# Nanobody substitutions against RelE

The target is the mRNA-degrading endonuclease RelE of a Pseudonocardiaceae RelBE toxin-antitoxin system.

Target sequence: MTKLNHDASPSAYGVRMSEQAEKGLKQLRPERLADTAMSFIWNDLPSDPTEYGDYGRKLHGALTGKYSAKRKKFRIVYRITSNPDMIEILEIHPR

Starting nanobody, numbered sequentially: QVQLQESGGGLVQAGGSLRLSCAASGSIFRILIMGWYRQAPGKQRELVAHSFSTGGTNYADSVKGRFTISRDNAKNTVYLQMNSLKPEDTAVYYCNAAIRVRGSWAQNYWGQGTQVTVSS

This is the structural model for those sequences.
Amino acid sequence: MTKLNHDASPSAYGVRMSEQAEKGLKQLRPERLADTAMSFIWNDLPSDPTEYGDYGRKLHGALTGKYSAKRKKFRIVYRITSNPDMIEILEIHPR
Amino acid sequence: QVQLQESGGGLVQAGGSLRLSCAASGSIFRILIMGWYRQAPGKQRELVAHSFSTGGTNYADSVKGRFTISRDNAKNTVYLQMNSLKPEDTAVYYCNAAIRVRGSWAQNYWGQGTQVTVSS
Repeated sequence: MTKLNHDASPSAYGVRMSEQAEKGLKQLRPERLADTAMSFIWNDLPSDPTEYGDYGRKLHGALTGKYSAKRKKFRIVYRITSNPDMIEILEIHPR
Repeated sequence: QVQLQESGGGLVQAGGSLRLSCAASGSIFRILIMGWYRQAPGKQRELVAHSFSTGGTNYADSVKGRFTISRDNAKNTVYLQMNSLKPEDTAVYYCNAAIRVRGSWAQNYWGQGTQVTVSS
């Protein structure tokens, strides 16, 4: 039941968003780009936020321990925690 | 502490209509998204519709043209008007919201679900 229920929690990861990321989201233009970013963050990224998924890649140097997901018009910087499995959205920027 | 309370589910004949409501209450600082998911027996939970704080909306292809999401920001409430219902729409419908509680991160909250049954 539990391990085989990846589907019952298809986003195996919960999501939470920092205040800094919310500010970045609010500043995206046009405003519907913020809607696109929210849909991606809440619907798509959580299925596999790691470098083995479709979206994420590890960052290096001063940003070691963090990930980036780039889309056509925006990128997000996040980290992944465990116990519980969470995506912590740290920054959202235009591209 | 945040609670989402769904209402409006029930039994309806094919071709009929239902209106679902979901009210958010508790220590709410900001709501980023409210919306609806559904899960039929033996199937994965799927997105039905989102309403974004910007006024934008998003719908699953299977419900476009039949379902309309709307919200009342003064009441922290989202609605799902479901028209031209089909037996395939039978599912438990769950309210979902991304909400910031003051002094905390924004995160997902889920309601307990409301049953919609469409008979032929």

All structures and binding changes here are computed predictions of the interface, not measurements.

## Contacts from CDR3 and CDR2

Q: Does W105→I in CDR3 improve predicted recognition of the target?

A: No, predicted recognition worsens. In the parent sequence, W105 lies against target R16, M17, S18, E88 and L90. The I105 design cannot be placed reliably, perhaps because isoleucine is too small to cover the same patch.

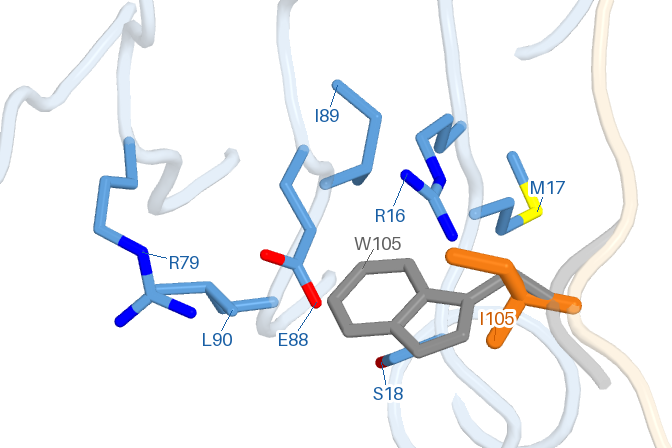
W105→I near target R16, M17, S18, E88 and L90, with the old side chain gray, the new one orange and target residues blue. Each close-up shows one of several predicted models, with close polar atoms joined by dashes; the text goes by what most predictions agree on, which may be fewer bonds.

Q: After R100→Y in CDR3, is the nanobody expected to bind more or less avidly?

A: Less avidly, the prediction suggests. R100 forms a salt bridge with target E22, rests against E19 and hydrogen-bonds to the S18 backbone. Tyrosine touches both glutamates and hydrogen-bonds to E22, but loses the salt bridge and the S18 bond. Binder S104 gains contact with E19, while L32 leaves target M38. The missing positive charge probably matters beside these acidic residues.

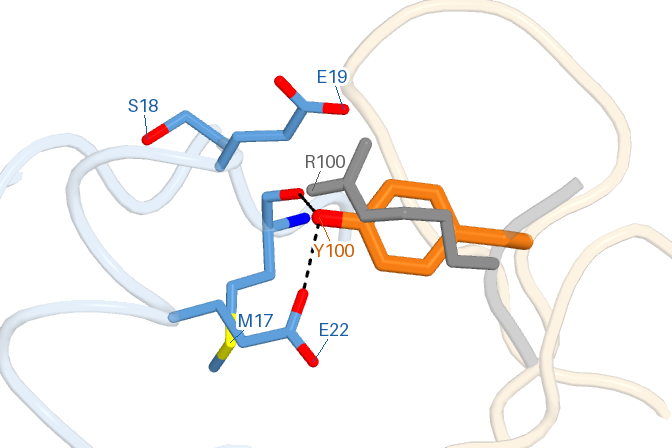
R100→Y beside target S18, E19 and E22.

Q: How would you characterise the predicted effect of F52→Y in CDR2?

A: Neutral: modelled binding is essentially unaltered. Both rings sit against target D35 and M38, and binder T54 picks up contact with target E31. The added hydroxyl seems tolerated but brings no advantage, so F52 stays.

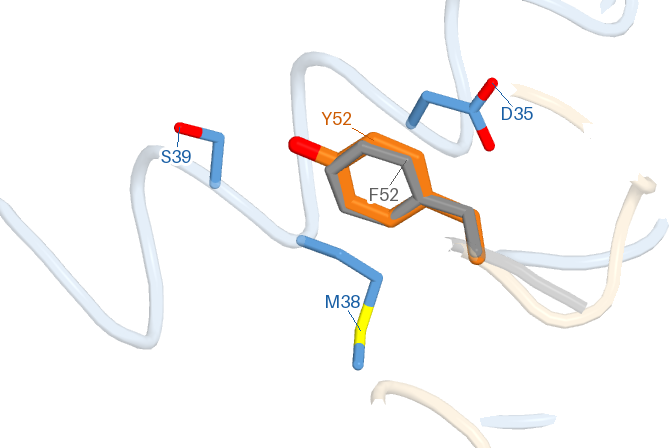
F52→Y beside target D35, M38 and S39.

Q: Would dropping R100→H in CDR3 from the panel mean missing a better binder?

A: No, predicted binding declines. The design has no dependable binding pose, so its contacts are unknown. Histidine is shorter than arginine and mostly uncharged at neutral pH, which would make it a poor partner for target E22.

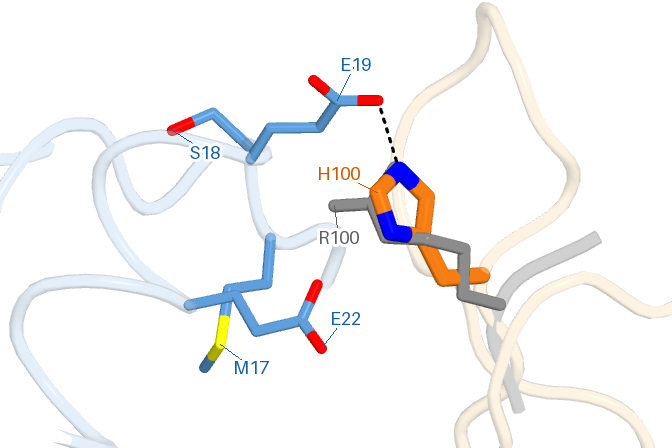
R100→H near target S18, E19 and E22.

Q: Tighter or looser predicted binding after F52→Q in CDR2?

A: Looser, in the model, and the nanobody's placement becomes uncertain. Flexible, polar glutamine plausibly lacks the broad nonpolar face that phenylalanine and tyrosine both present to target D35 and M38.

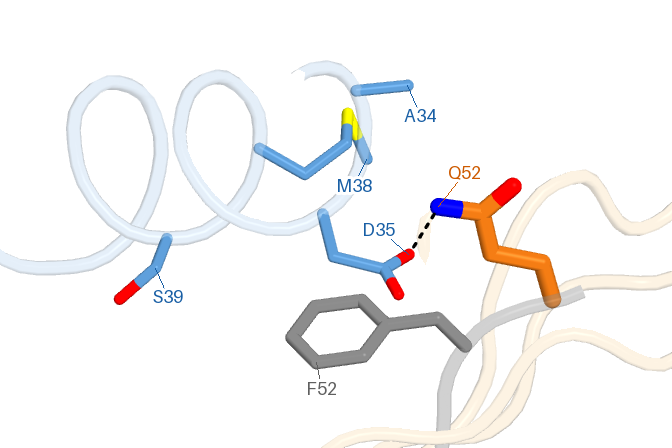
F52→Q near target D35, M38 and S39.

## The CDR1 loop

Q: Does L32→Y confer better predicted recognition?

A: No, recognition is predicted to worsen sharply. Binder L32 nestles against target E22 and M38, whereas no trustworthy pose emerges with tyrosine. The larger, rigid ring may not fit that space.

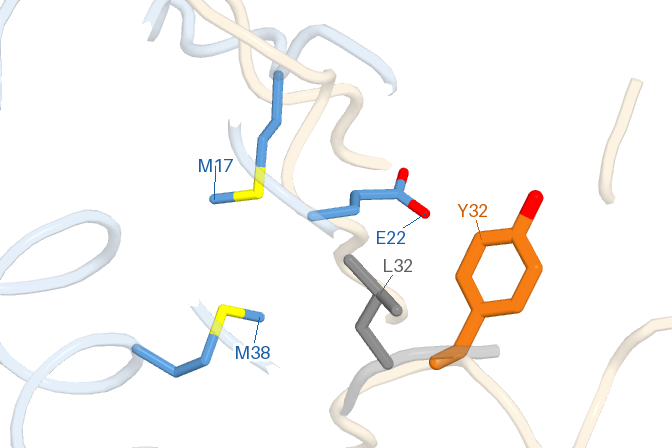
L32→Y overlaid on the parent's pose, near target M17, E22 and M38.

Q: After I33→L, should the nanobody bind more or less avidly?

A: Much more avidly, according to the prediction. Both isomers touch target M38, but with leucine, binder F52 also reaches target S39 and T54 reaches E31. Moving the side-chain branch away from the backbone may let the surfaces settle together more closely. This design becomes the parent sequence.

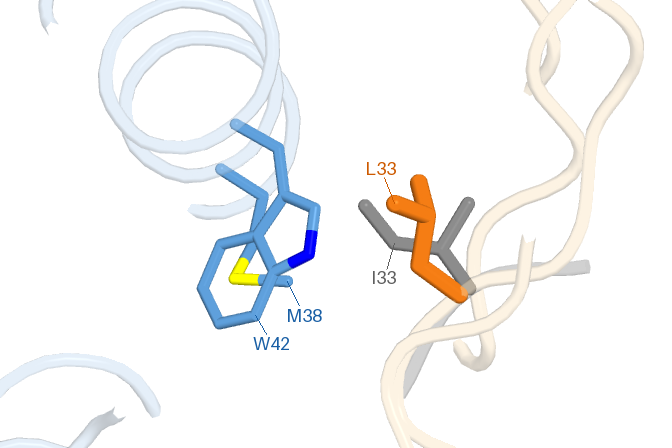
I33→L beside target M38 and W42.

Q: What is the predicted effect of F29→E on binding?

A: Favourable: computed binding improves. Neither residue makes a lasting contact with the target. Elsewhere, binder R100 shifts its packing from target E19 to E22. Any benefit is probably indirect, and the contacts do not really explain it. E29 joins L33 in the parent sequence.

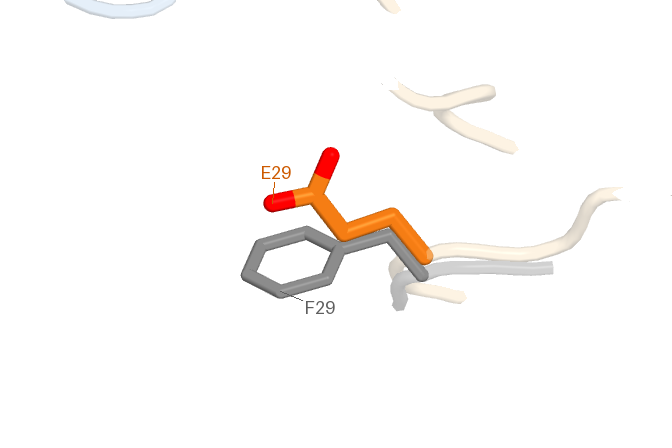
F29→E, with no target residue near enough to be drawn.

## Around target W42

Q: Would leaving out N108→M in CDR3 mean overlooking a better binder?

A: No, it is predicted to bind about the same. N108 lies against target W42, hydrogen-bonds to it and makes a backbone hydrogen bond with V15. Methionine keeps only the packing, and binder R30 loses its salt bridge to target E22. Those polar contacts may be dispensable, or nonpolar contact may offset their loss. N108 is retained.

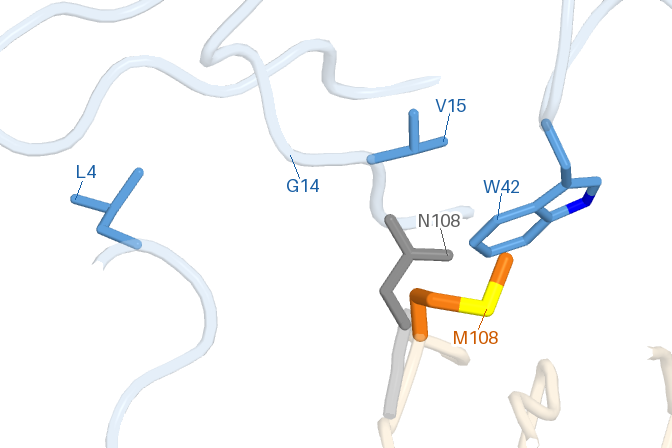
N108→M near target G14, V15 and W42.

Q: Is binding predicted to be tighter or looser after N96→H at the base of CDR3?

A: Tighter, in the model. Asparagine hydrogen-bonds to target W42, while histidine packs against it, a contact that may suit the broad indole better. Binder H50 gains contact with target S39, and R100 regains E19.

The improvement comes despite binder E29 approaching the like-charged target E19 and the loss of three binder-to-target links: R30 to E22, Q107 to R16 and N108 to V15. H96 is carried forward.

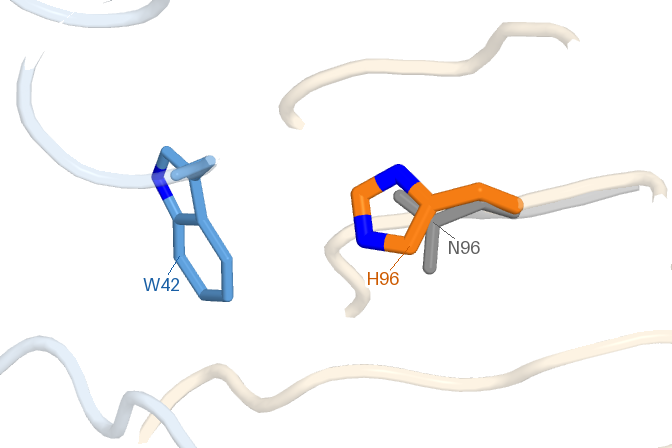
N96→H beside target W42.

## CDR2, CDR3 and the target helices

Q: Does F52→H in CDR2 improve modelled recognition?

A: No, predicted recognition is far poorer. Histidine still touches target D35 and M38 and adds hydrogen bonds to D35 and S39, while binder N58 also bonds to S39. However, binder L32, H50 and T54 lose their packing against M38, S39 and E31, respectively. As with glutamine, polarity seems a poor replacement for a six-membered aromatic ring, even when hydrogen bonds form.

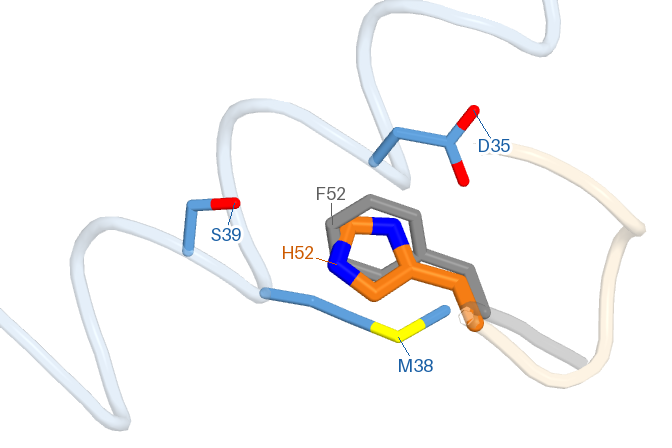
F52→H beside target D35, M38 and S39.

Q: After R100→K in CDR3, is binding expected to be more or less avid?

A: Apparently neither; predicted binding looks unchanged. In the current parent sequence, R100 forms salt bridges with both target E19 and E22. Lysine keeps only E19, but binder R30 takes up E22, and E29 is no longer close to E19. Since tyrosine and histidine both fared worse, positive charge appears to be what this position needs. R100 stays.

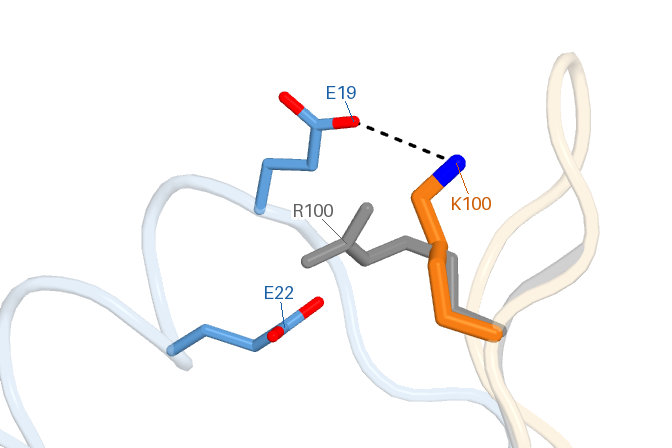
R100→K beside target E19 and E22.

Q: How would you describe the predicted effect of N58→S in CDR2?

A: Neutral: computed binding hardly moves. N58 only grazes target S39, and the shorter serine makes no persistent contact. This peripheral position seems to contribute little, and the parent sequence is kept.

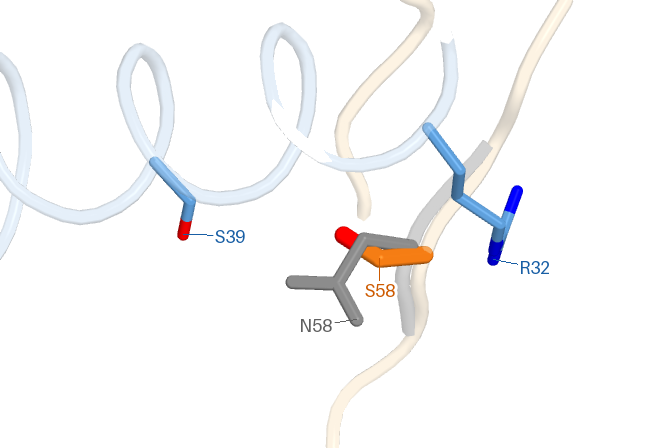
N58→S near target R32 and S39.

## CDR3 near target M17

Q: Would dropping A106→G from the panel mean missing a better binder?

A: No, predicted binding falls steeply. Both residues make the same backbone hydrogen bond with target M17, although binder L32 loses contact with M38. The contacts explain little of so large a drop. Removing the methyl group may leave a gap or make the loop too flexible.

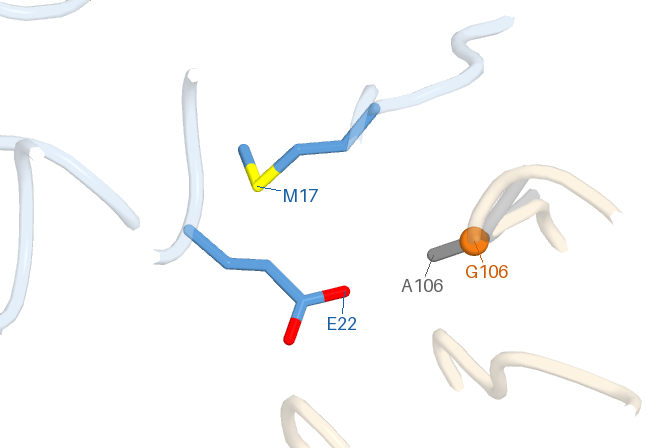
A106→G near target M17 and E22.

Q: Tighter or looser modelled binding after A98→L?

A: Much looser, by prediction. Alanine tucks against target W42, whereas leucine contacts M38 instead, and binder L32 loses its hold on M38. Binder Y37 and H50 gain hydrogen bonds to W42, while Y37 gives up packing against target N43. The extra bulk probably forces a rearrangement that the new bonds cannot repay.

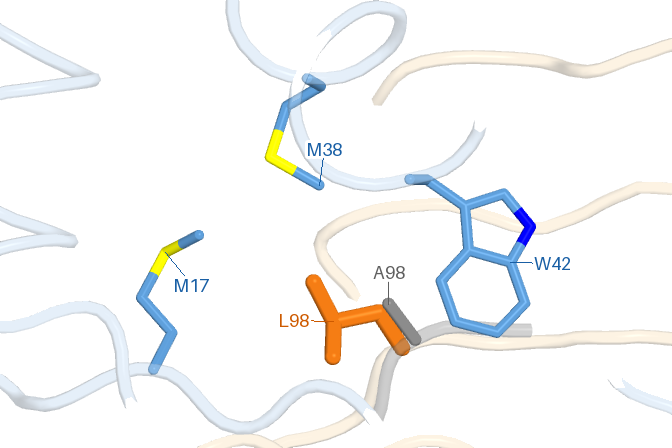
A98→L among target M17, M38 and W42.

Q: Does W105→R confer improved predicted recognition?

A: No, modelled recognition worsens. Arginine keeps contact with target R16, M17, S18 and E88 and adds a salt bridge to E88, but loses L90. Binder H50 and R100 also lose packing against target S39 and E19. Taken with the isoleucine result, this suggests that the patch needs tryptophan's wide, flat surface.

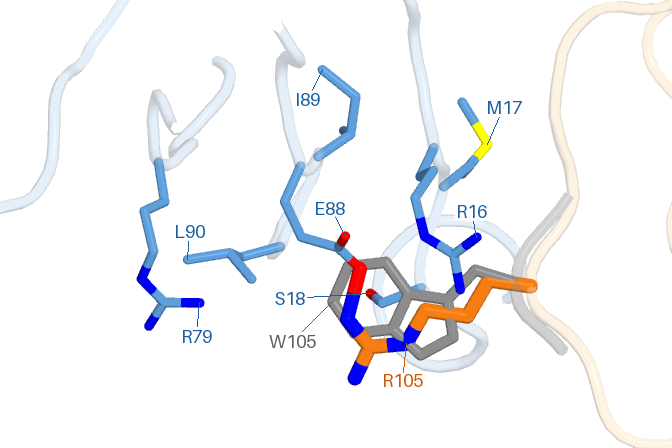
W105→R near target R16, M17, S18, E88 and L90.

## The whole interface

The best design carries F29→E/I33→L/N96→H. It is predicted to bind far better than the starting nanobody, with a confidently modelled interface.

Its sequence is: QVQLQESGGGLVQAGGSLRLSCAASGSIERILLMGWYRQAPGKQRELVAHSFSTGGTNYADSVKGRFTISRDNAKNTVYLQMNSLKPEDTAVYYCHAAIRVRGSWAQNYWGQGTQVTVSS

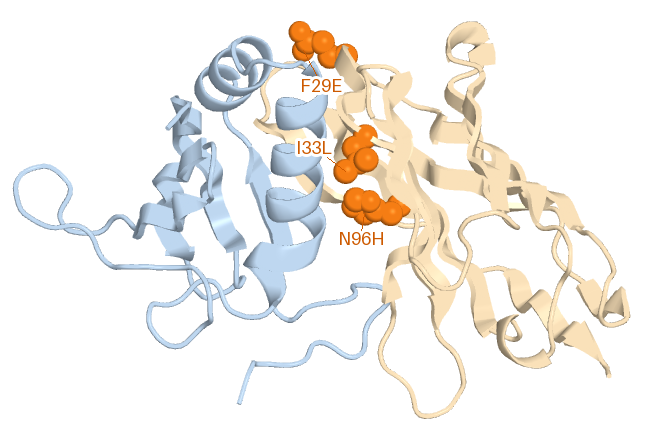
The final complex, with the target pale blue, the binder pale orange and the substituted side chains as orange spheres.

The predictions favour close packing around target M38 and W42. On the binder, that means leucine at 32 and 33, a small alanine at 98, histidine at 96, and phenylalanine or tyrosine at 52, facing target D35 and M38.

Along target R16 to S18, they favour binder W105, which also reaches E88 and L90, with alanine at 106 making a backbone bond to M17. The acidic target pair E19 and E22 is best met by arginine or lysine at binder position 100. Glutamate is preferred to phenylalanine at 29 for unclear reasons, while 58 and 108 each tolerate the one alternative tested.

The predictions argue against extra bulk at 32 or 98, glutamine or histidine at 52, loss of charge at 100, replacement of W105 and glycine at 106. Several poorer designs lose the contact between binder L32 and target M38, and added hydrogen bonds or salt bridges do not appear to make up for disturbed packing.